Q: What is the target, and where does the design start?

A: The target is a putative PIN family toxin component of a toxin-antitoxin system from Gammaproteobacteria. The binder is an 82-residue minibinder.

Target: MKADRVVVDTNVLISALLLPDSKPGEVMRGLSTSGATLLLSRVTFLELATRLARPKFDRYRTAEQMNRYLDWLADLAEWVKPSIRIADCPDPDDNRFLEVLIDGGGDLLITGDKDLLVLSPYEGRPIITPAAFLSRR

Starting binder: DEEAFKAFVKKMSPEEKKEVYEALEADWEALLAILKALVASPDDDSESSNARFKFFVRAYIFVQEFIRIVADLLEEDEEEEQ

Every structure and effect here is computed by structure prediction, not measured.

Q: How does the binder sit?

A: Its third helix lies across a mostly helical face of the target. Binder Phe53 rests against target Arg42, Phe45 and Trp79, and binder Ile61 against target Ala49, Ala63, Met66 and Asn67. Binder Arg58 and Arg68 form salt bridges with target Asp71 and Asp58, respectively. From the second helix, Leu35 and Val39 cover target Leu46. This is the working design to begin with.

Q: In the first step, how do Phe53 to Ala and Glu65 to Met look for binding?

A: Very poor; predicted binding deteriorates sharply, and the binder cannot be placed reliably. Both edits are in the third helix. Alanine removes the ring that meets target Phe45 and Trp79, while methionine cannot keep glutamate's hydrogen bond to the backbone of target Ala63. Either loss could be responsible.

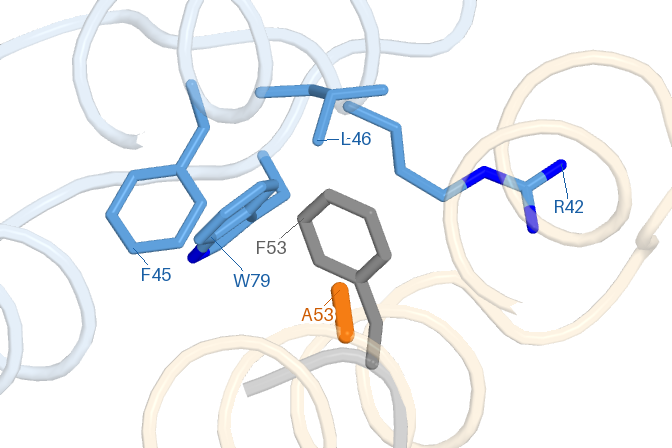
Phe53 to Ala near target Arg42, Phe45 and Trp79, with the old side chain gray, the new one orange and target residues blue. The close-ups each come from a single predicted structure, whose polar contacts are dashed; the description keeps to bonds found in a majority of the models.

Q: True or false: with Ser49 to Glu and Val57 to Phe, the binder no longer binds as well as the working design.

A: True, it is predicted to bind far less well, with no dependable placement. On the third helix, Ser49 hydrogen-bonds to target Arg42 and Val57 touches target Phe45. Both replacements are bigger, so crowding is plausible, even though glutamate complements arginine's charge.

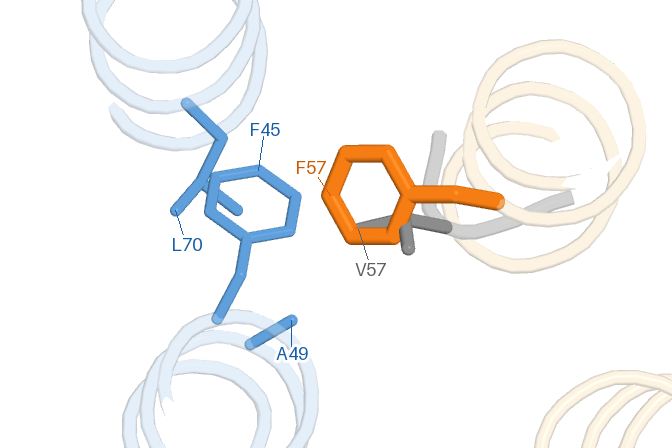
Val57 to Phe beside target Phe45, Ala49 and Leu70.

Q: Would Ile61 to Met with Gln64 to Asn bind better or worse?

A: Neither; the prediction is about the same, so the working design stays. Flexible methionine gives up target Ala63 but reaches target Leu52, Ala53 and Leu70. One turn along the helix, the shorter asparagine still touches target Ala53 but loses the hydrogen bond to its backbone. Gains and losses may cancel.

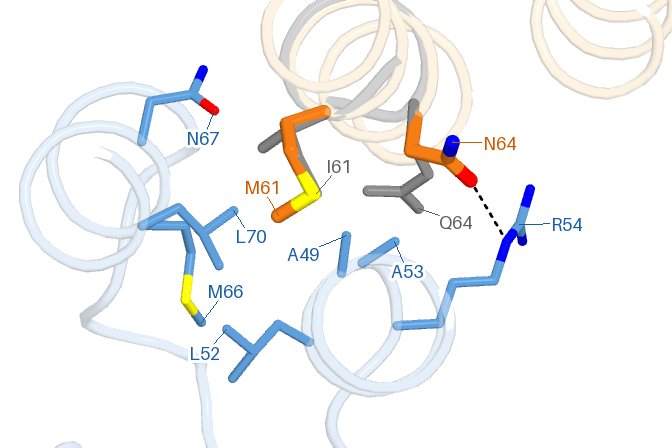
Ile61 to Met and Gln64 to Asn among target Ala49, Leu52, Ala53, Met66 and Leu70.

Q: With Val39 to Ile and Arg58 to Lys, is binding tightened or loosened?

A: Loosened, by the look of the prediction. Despite its extra carbon, isoleucine loses contact with target Leu46. Lysine keeps the salt bridge to target Asp71, but the backbone hydrogen bond with target Asn67 disappears. Even conservative swaps can disturb a fit.

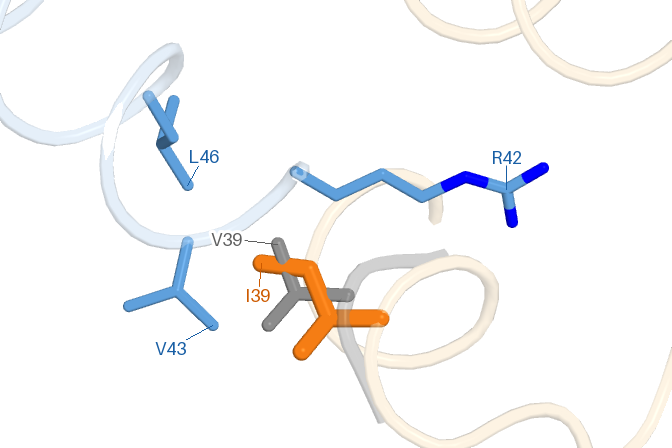
Val39 to Ile next to target Arg42, Val43 and Leu46.

Q: Do Pro42 to Glu and Tyr60 to His sacrifice binding strength?

A: Yes, much of the predicted strength goes, and the binder's position becomes uncertain. Pro42, in the loop after the second helix, only grazes target Lys81, whereas Tyr60 on the third helix lies against target Thr50 and Ala53. A smaller, more polar ring may cover these poorly, or losing proline may loosen the loop.

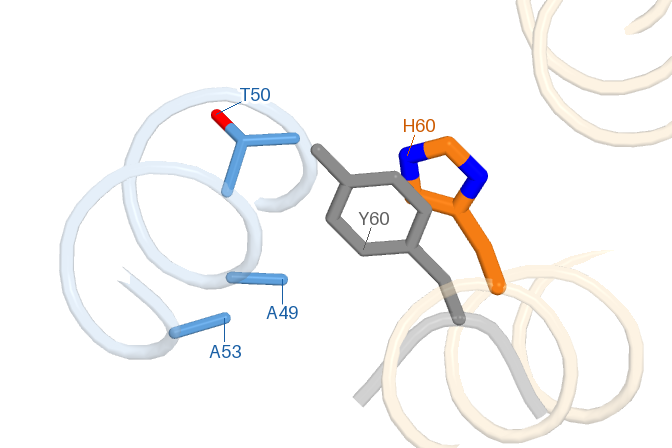
Tyr60 to His facing target Ala49, Thr50 and Ala53.

Q: Does Phe53 to Leu with Ile61 to Thr enhance binding?

A: No, it greatly reduces predicted binding. Leucine keeps phenylalanine's partners. Threonine hydrogen-bonds to target Asn67 and still touches target Met66, but lets go of target Ala49 and Ala63. Binder Arg58 and Glu65 also lose hydrogen bonds. A small polar residue probably suits this largely nonpolar patch badly, though leucine may share the blame.

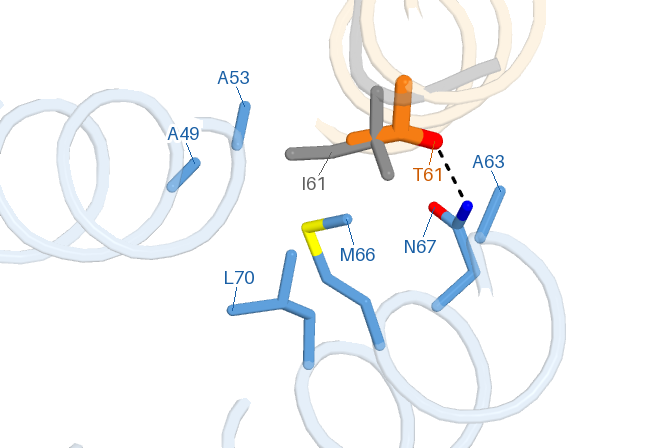
Ile61 to Thr amid target Ala49, Ala63, Met66 and Asn67.

Q: How do Leu32 to Asn and Pro42 to Met look?

A: Very poor; modelled binding falls steeply. In the second helix, position 32 loses its faint contact with target Thr50. Met42 gains a backbone hydrogen bond with target Lys81, but binder Glu65 loses its bond to target Ala63 and sits near the like-charged target Asp58. Changes so distant suggest that the whole binder shifts.

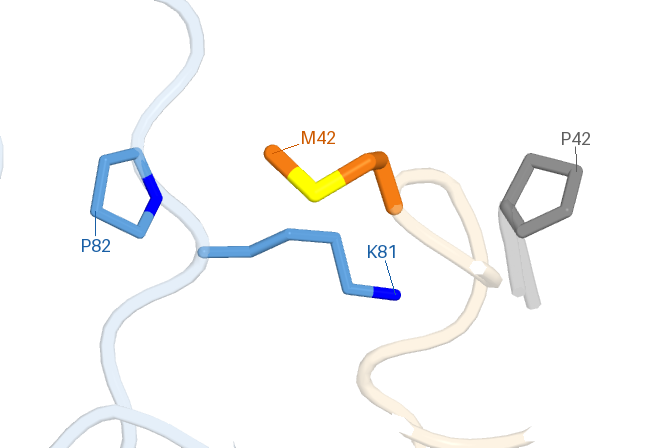
Pro42 to Met by target Lys81 and Pro82.

Q: True or false: with Leu35 to Val and Val39 to Ala, the binder falls short of the working design.

A: True, it is expected to bind less well. Both second-helix side chains shrink. Val35 still reaches target Leu46, but Ala39 retains only target Arg42 and Val43. Thinner cover over that hydrophobic leucine is a likely cost.

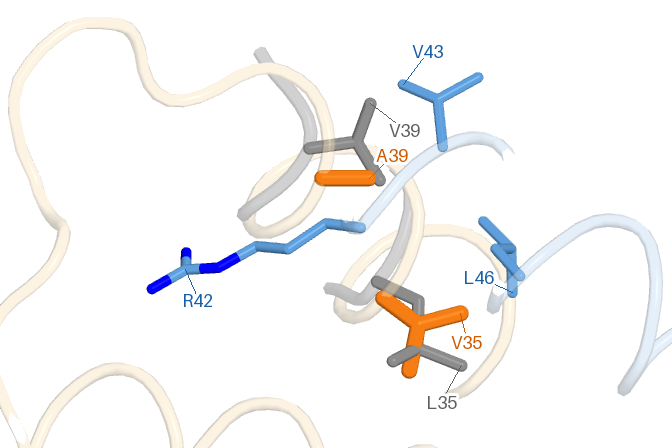
Val39 to Ala and Leu35 to Val opposite target Arg42, Val43 and Leu46.

Q: Would Asn50 to Ile with Phe53 to Trp bind better or worse?

A: Far worse in the prediction, which finds no convincing arrangement. Both original third-helix residues touch target Arg42 and Trp79. Tryptophan may be too large for that shared space, and branched isoleucine may fit awkwardly beside it.

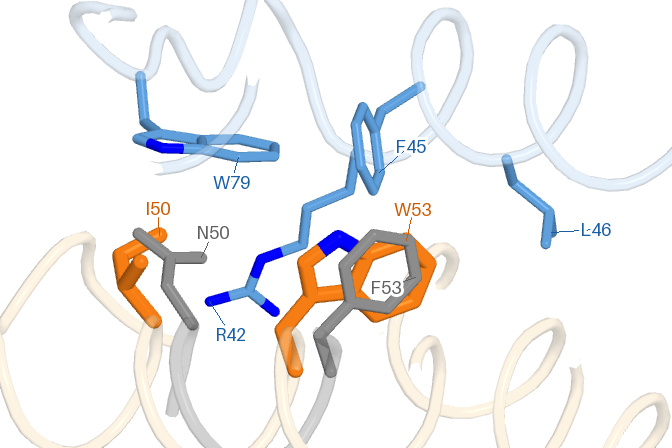
Phe53 to Trp and Asn50 to Ile near target Arg42, Phe45 and Trp79.

Q: With Pro42 to Ala and Arg58 to Trp, is binding tightened or loosened?

A: Seemingly neither, as modelled, so neither edit is kept. Alanine skims target Lys81 just as proline does. Tryptophan forfeits the salt bridge to target Asp71 but keeps both the contact and the backbone hydrogen bond with target Asn67. That bridge appears dispensable here.

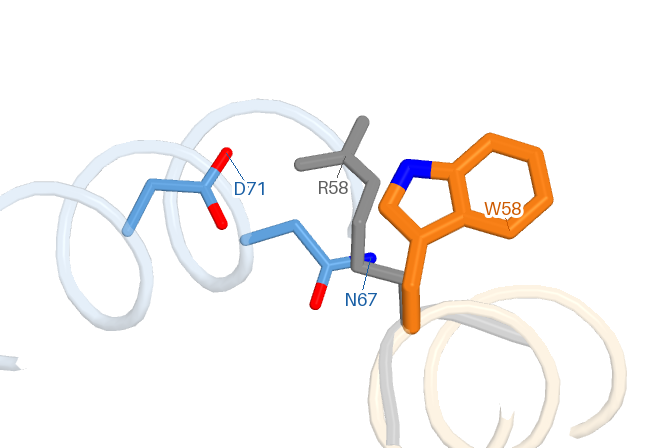
Arg58 to Trp alongside target Asn67 and Asp71.

Q: Do Leu32 to Val and Ile61 to Leu sacrifice strength?

A: Yes, the predicted loss is large. Val32 no longer brushes target Thr50. Leu61 keeps target Ala49 and Met66 but loses Ala63 and Asn67, and binder Arg58 and Phe62 lose contacts nearby. Leucine is as hydrophobic as isoleucine, so shape may matter, although the edit at 32 could also contribute.

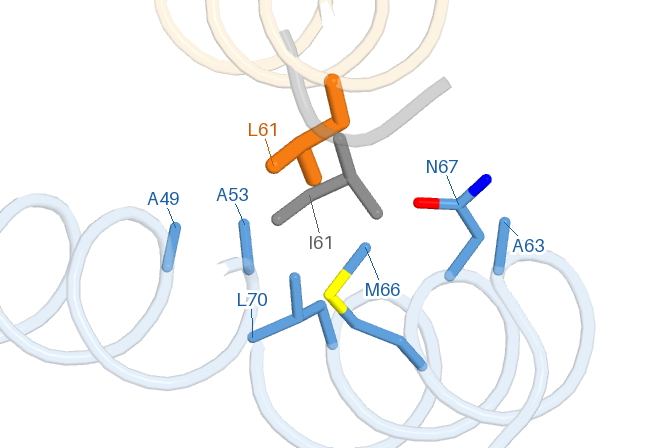
Ile61 to Leu among target Ala49, Ala63, Met66 and Asn67.

Q: Does Leu38 to Phe with Phe53 to Leu enhance binding?

A: No, it reduces computed binding. At the end of the second helix, Phe38 leans on target Arg42, but the backbone hydrogen bond there is gone. Leu53 again keeps the same partners, though it may meet the target's aromatic rings less fully than phenylalanine. Binder Ile61 also slips off target Ala49.

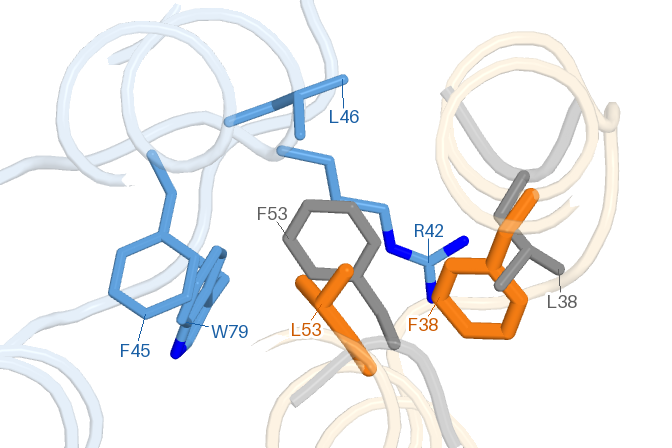
Phe53 to Leu and Leu38 to Phe around target Arg42, Phe45 and Trp79.

Q: How do Glu2 to Gln and Asn50 to Met look?

A: Promising: predicted binding improves, and both edits enter the working design. Position 2, in the first helix, loses a marginal contact with target Ala63. Met50 trades a hydrogen bond for packing against target Arg42 and still touches target Trp79. Binder Asp44 gains a backbone hydrogen bond with that arginine, and Ile61 reaches target Leu70. Unbranched methionine plausibly suits the arginine's nonpolar stem and the tryptophan ring, but its effect is not isolated.

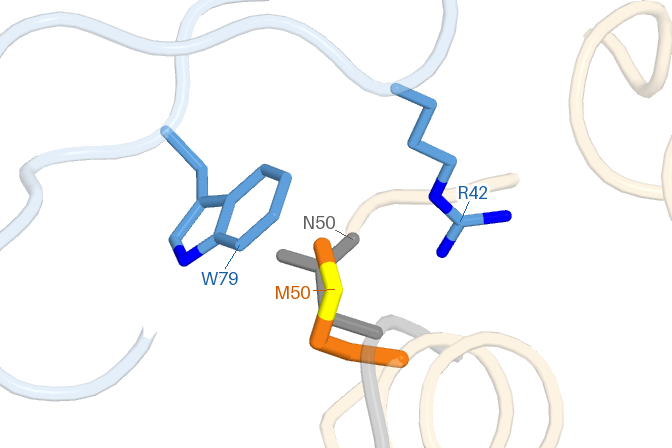
Asn50 to Met with target Arg42 and Trp79.

Q: True or false: with Tyr60 to Arg and Gln64 to Val, the binder no longer matches this working design.

A: True, its predicted binding is weaker. Arginine hardly reaches target Thr50 and Ala53, which the tyrosine ring covers. Valine touches target Ala53 and Pro55 but cannot hydrogen-bond through its side chain. Binder Trp28 picks up contacts with those same residues, apparently without making up the loss.

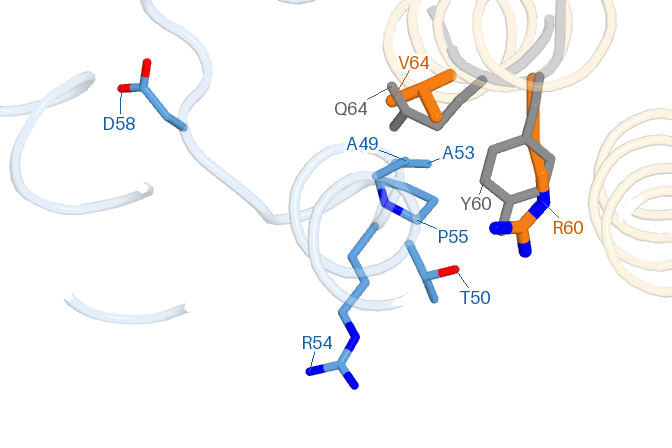
Gln64 to Val and Tyr60 to Arg near target Thr50, Ala53 and Pro55.

Q: Would Lys54 to Arg with Gln64 to Lys bind better or worse?

A: Better, as predicted, and both third-helix edits are carried forward. Lys54 rests on target Trp79, whereas Arg54 meets target Ala74 and forms salt bridges with target Asp71 and Asp75. Lys64 gives up the hydrogen bond to target Ala53, stays against it, and pairs with target Asp58. Matching the acidic residues at both sites probably explains the gain.

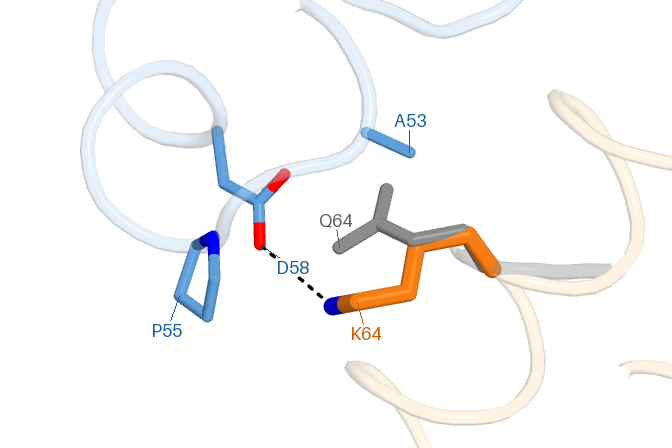
Gln64 to Lys beside target Ala53, Pro55 and Asp58.

Q: With Lys36 to Met and Val57 to Leu, is binding tightened or loosened?

A: Loosened, going by the prediction. In the second helix, position 36 only skirts target Leu46 either way. Leu57 keeps target Phe45 and adds target Ala49, but binder Ile61 loses that alanine, and binder Tyr60 and Phe62 lose contacts too. The longer side chain may displace its neighbours.

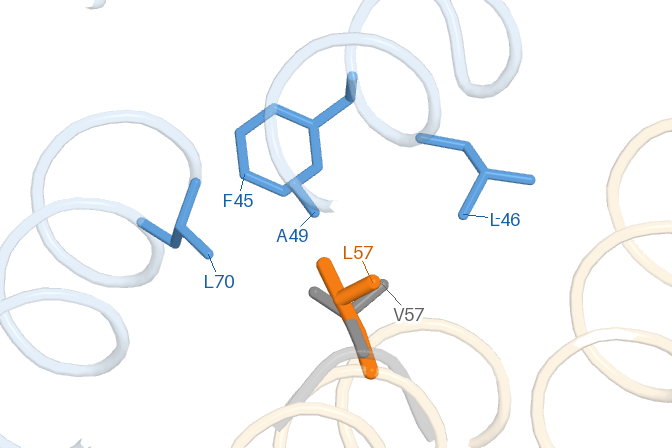
Val57 to Leu by target Phe45, Leu46, Ala49 and Leu70.

Q: Which design is best overall?

A: The one carrying Glu2 to Gln, Asn50 to Met, Lys54 to Arg and Gln64 to Lys. It is predicted to bind far better than the start, with a confidently modelled interface.

Final binder: DQEAFKAFVKKMSPEEKKEVYEALEADWEALLAILKALVASPDDDSESSMARFRFFVRAYIFVKEFIRIVADLLEEDEEEEQ

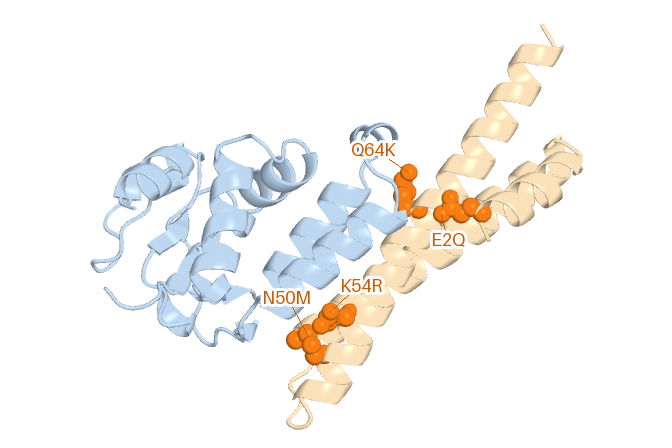
The final complex, with the target pale blue, the binder pale orange and side chains that differ from the start as orange spheres.

Q: What does this target want from a binder?

A: The predictions favor a closely fitted hydrophobic core with positive charges at its edges, though paired edits leave individual contributions uncertain. On the binder's third helix, that means methionine at 50 and phenylalanine at 53 against target Arg42 and Trp79, compact valine at 57 on target Phe45, and tyrosine at 60 over target Thr50 and Ala53. Position 61 suits isoleucine, or perhaps methionine, between target Ala49, Met66 and Asn67. Binder Leu35 and Val39 cover target Leu46.

At the edges, they favor binder Arg54 facing target Asp71 and Asp75, and binder Lys64 facing target Asp58, while preserving the hydrogen bonds from binder Leu38, Ser49, Arg58 and Glu65. They disfavor resizing 39 or 53, enlarging 57, leucine or threonine at 61, and replacing Tyr60 with histidine or arginine. Binder Leu32 also seems best left alone, despite its minimal target contact.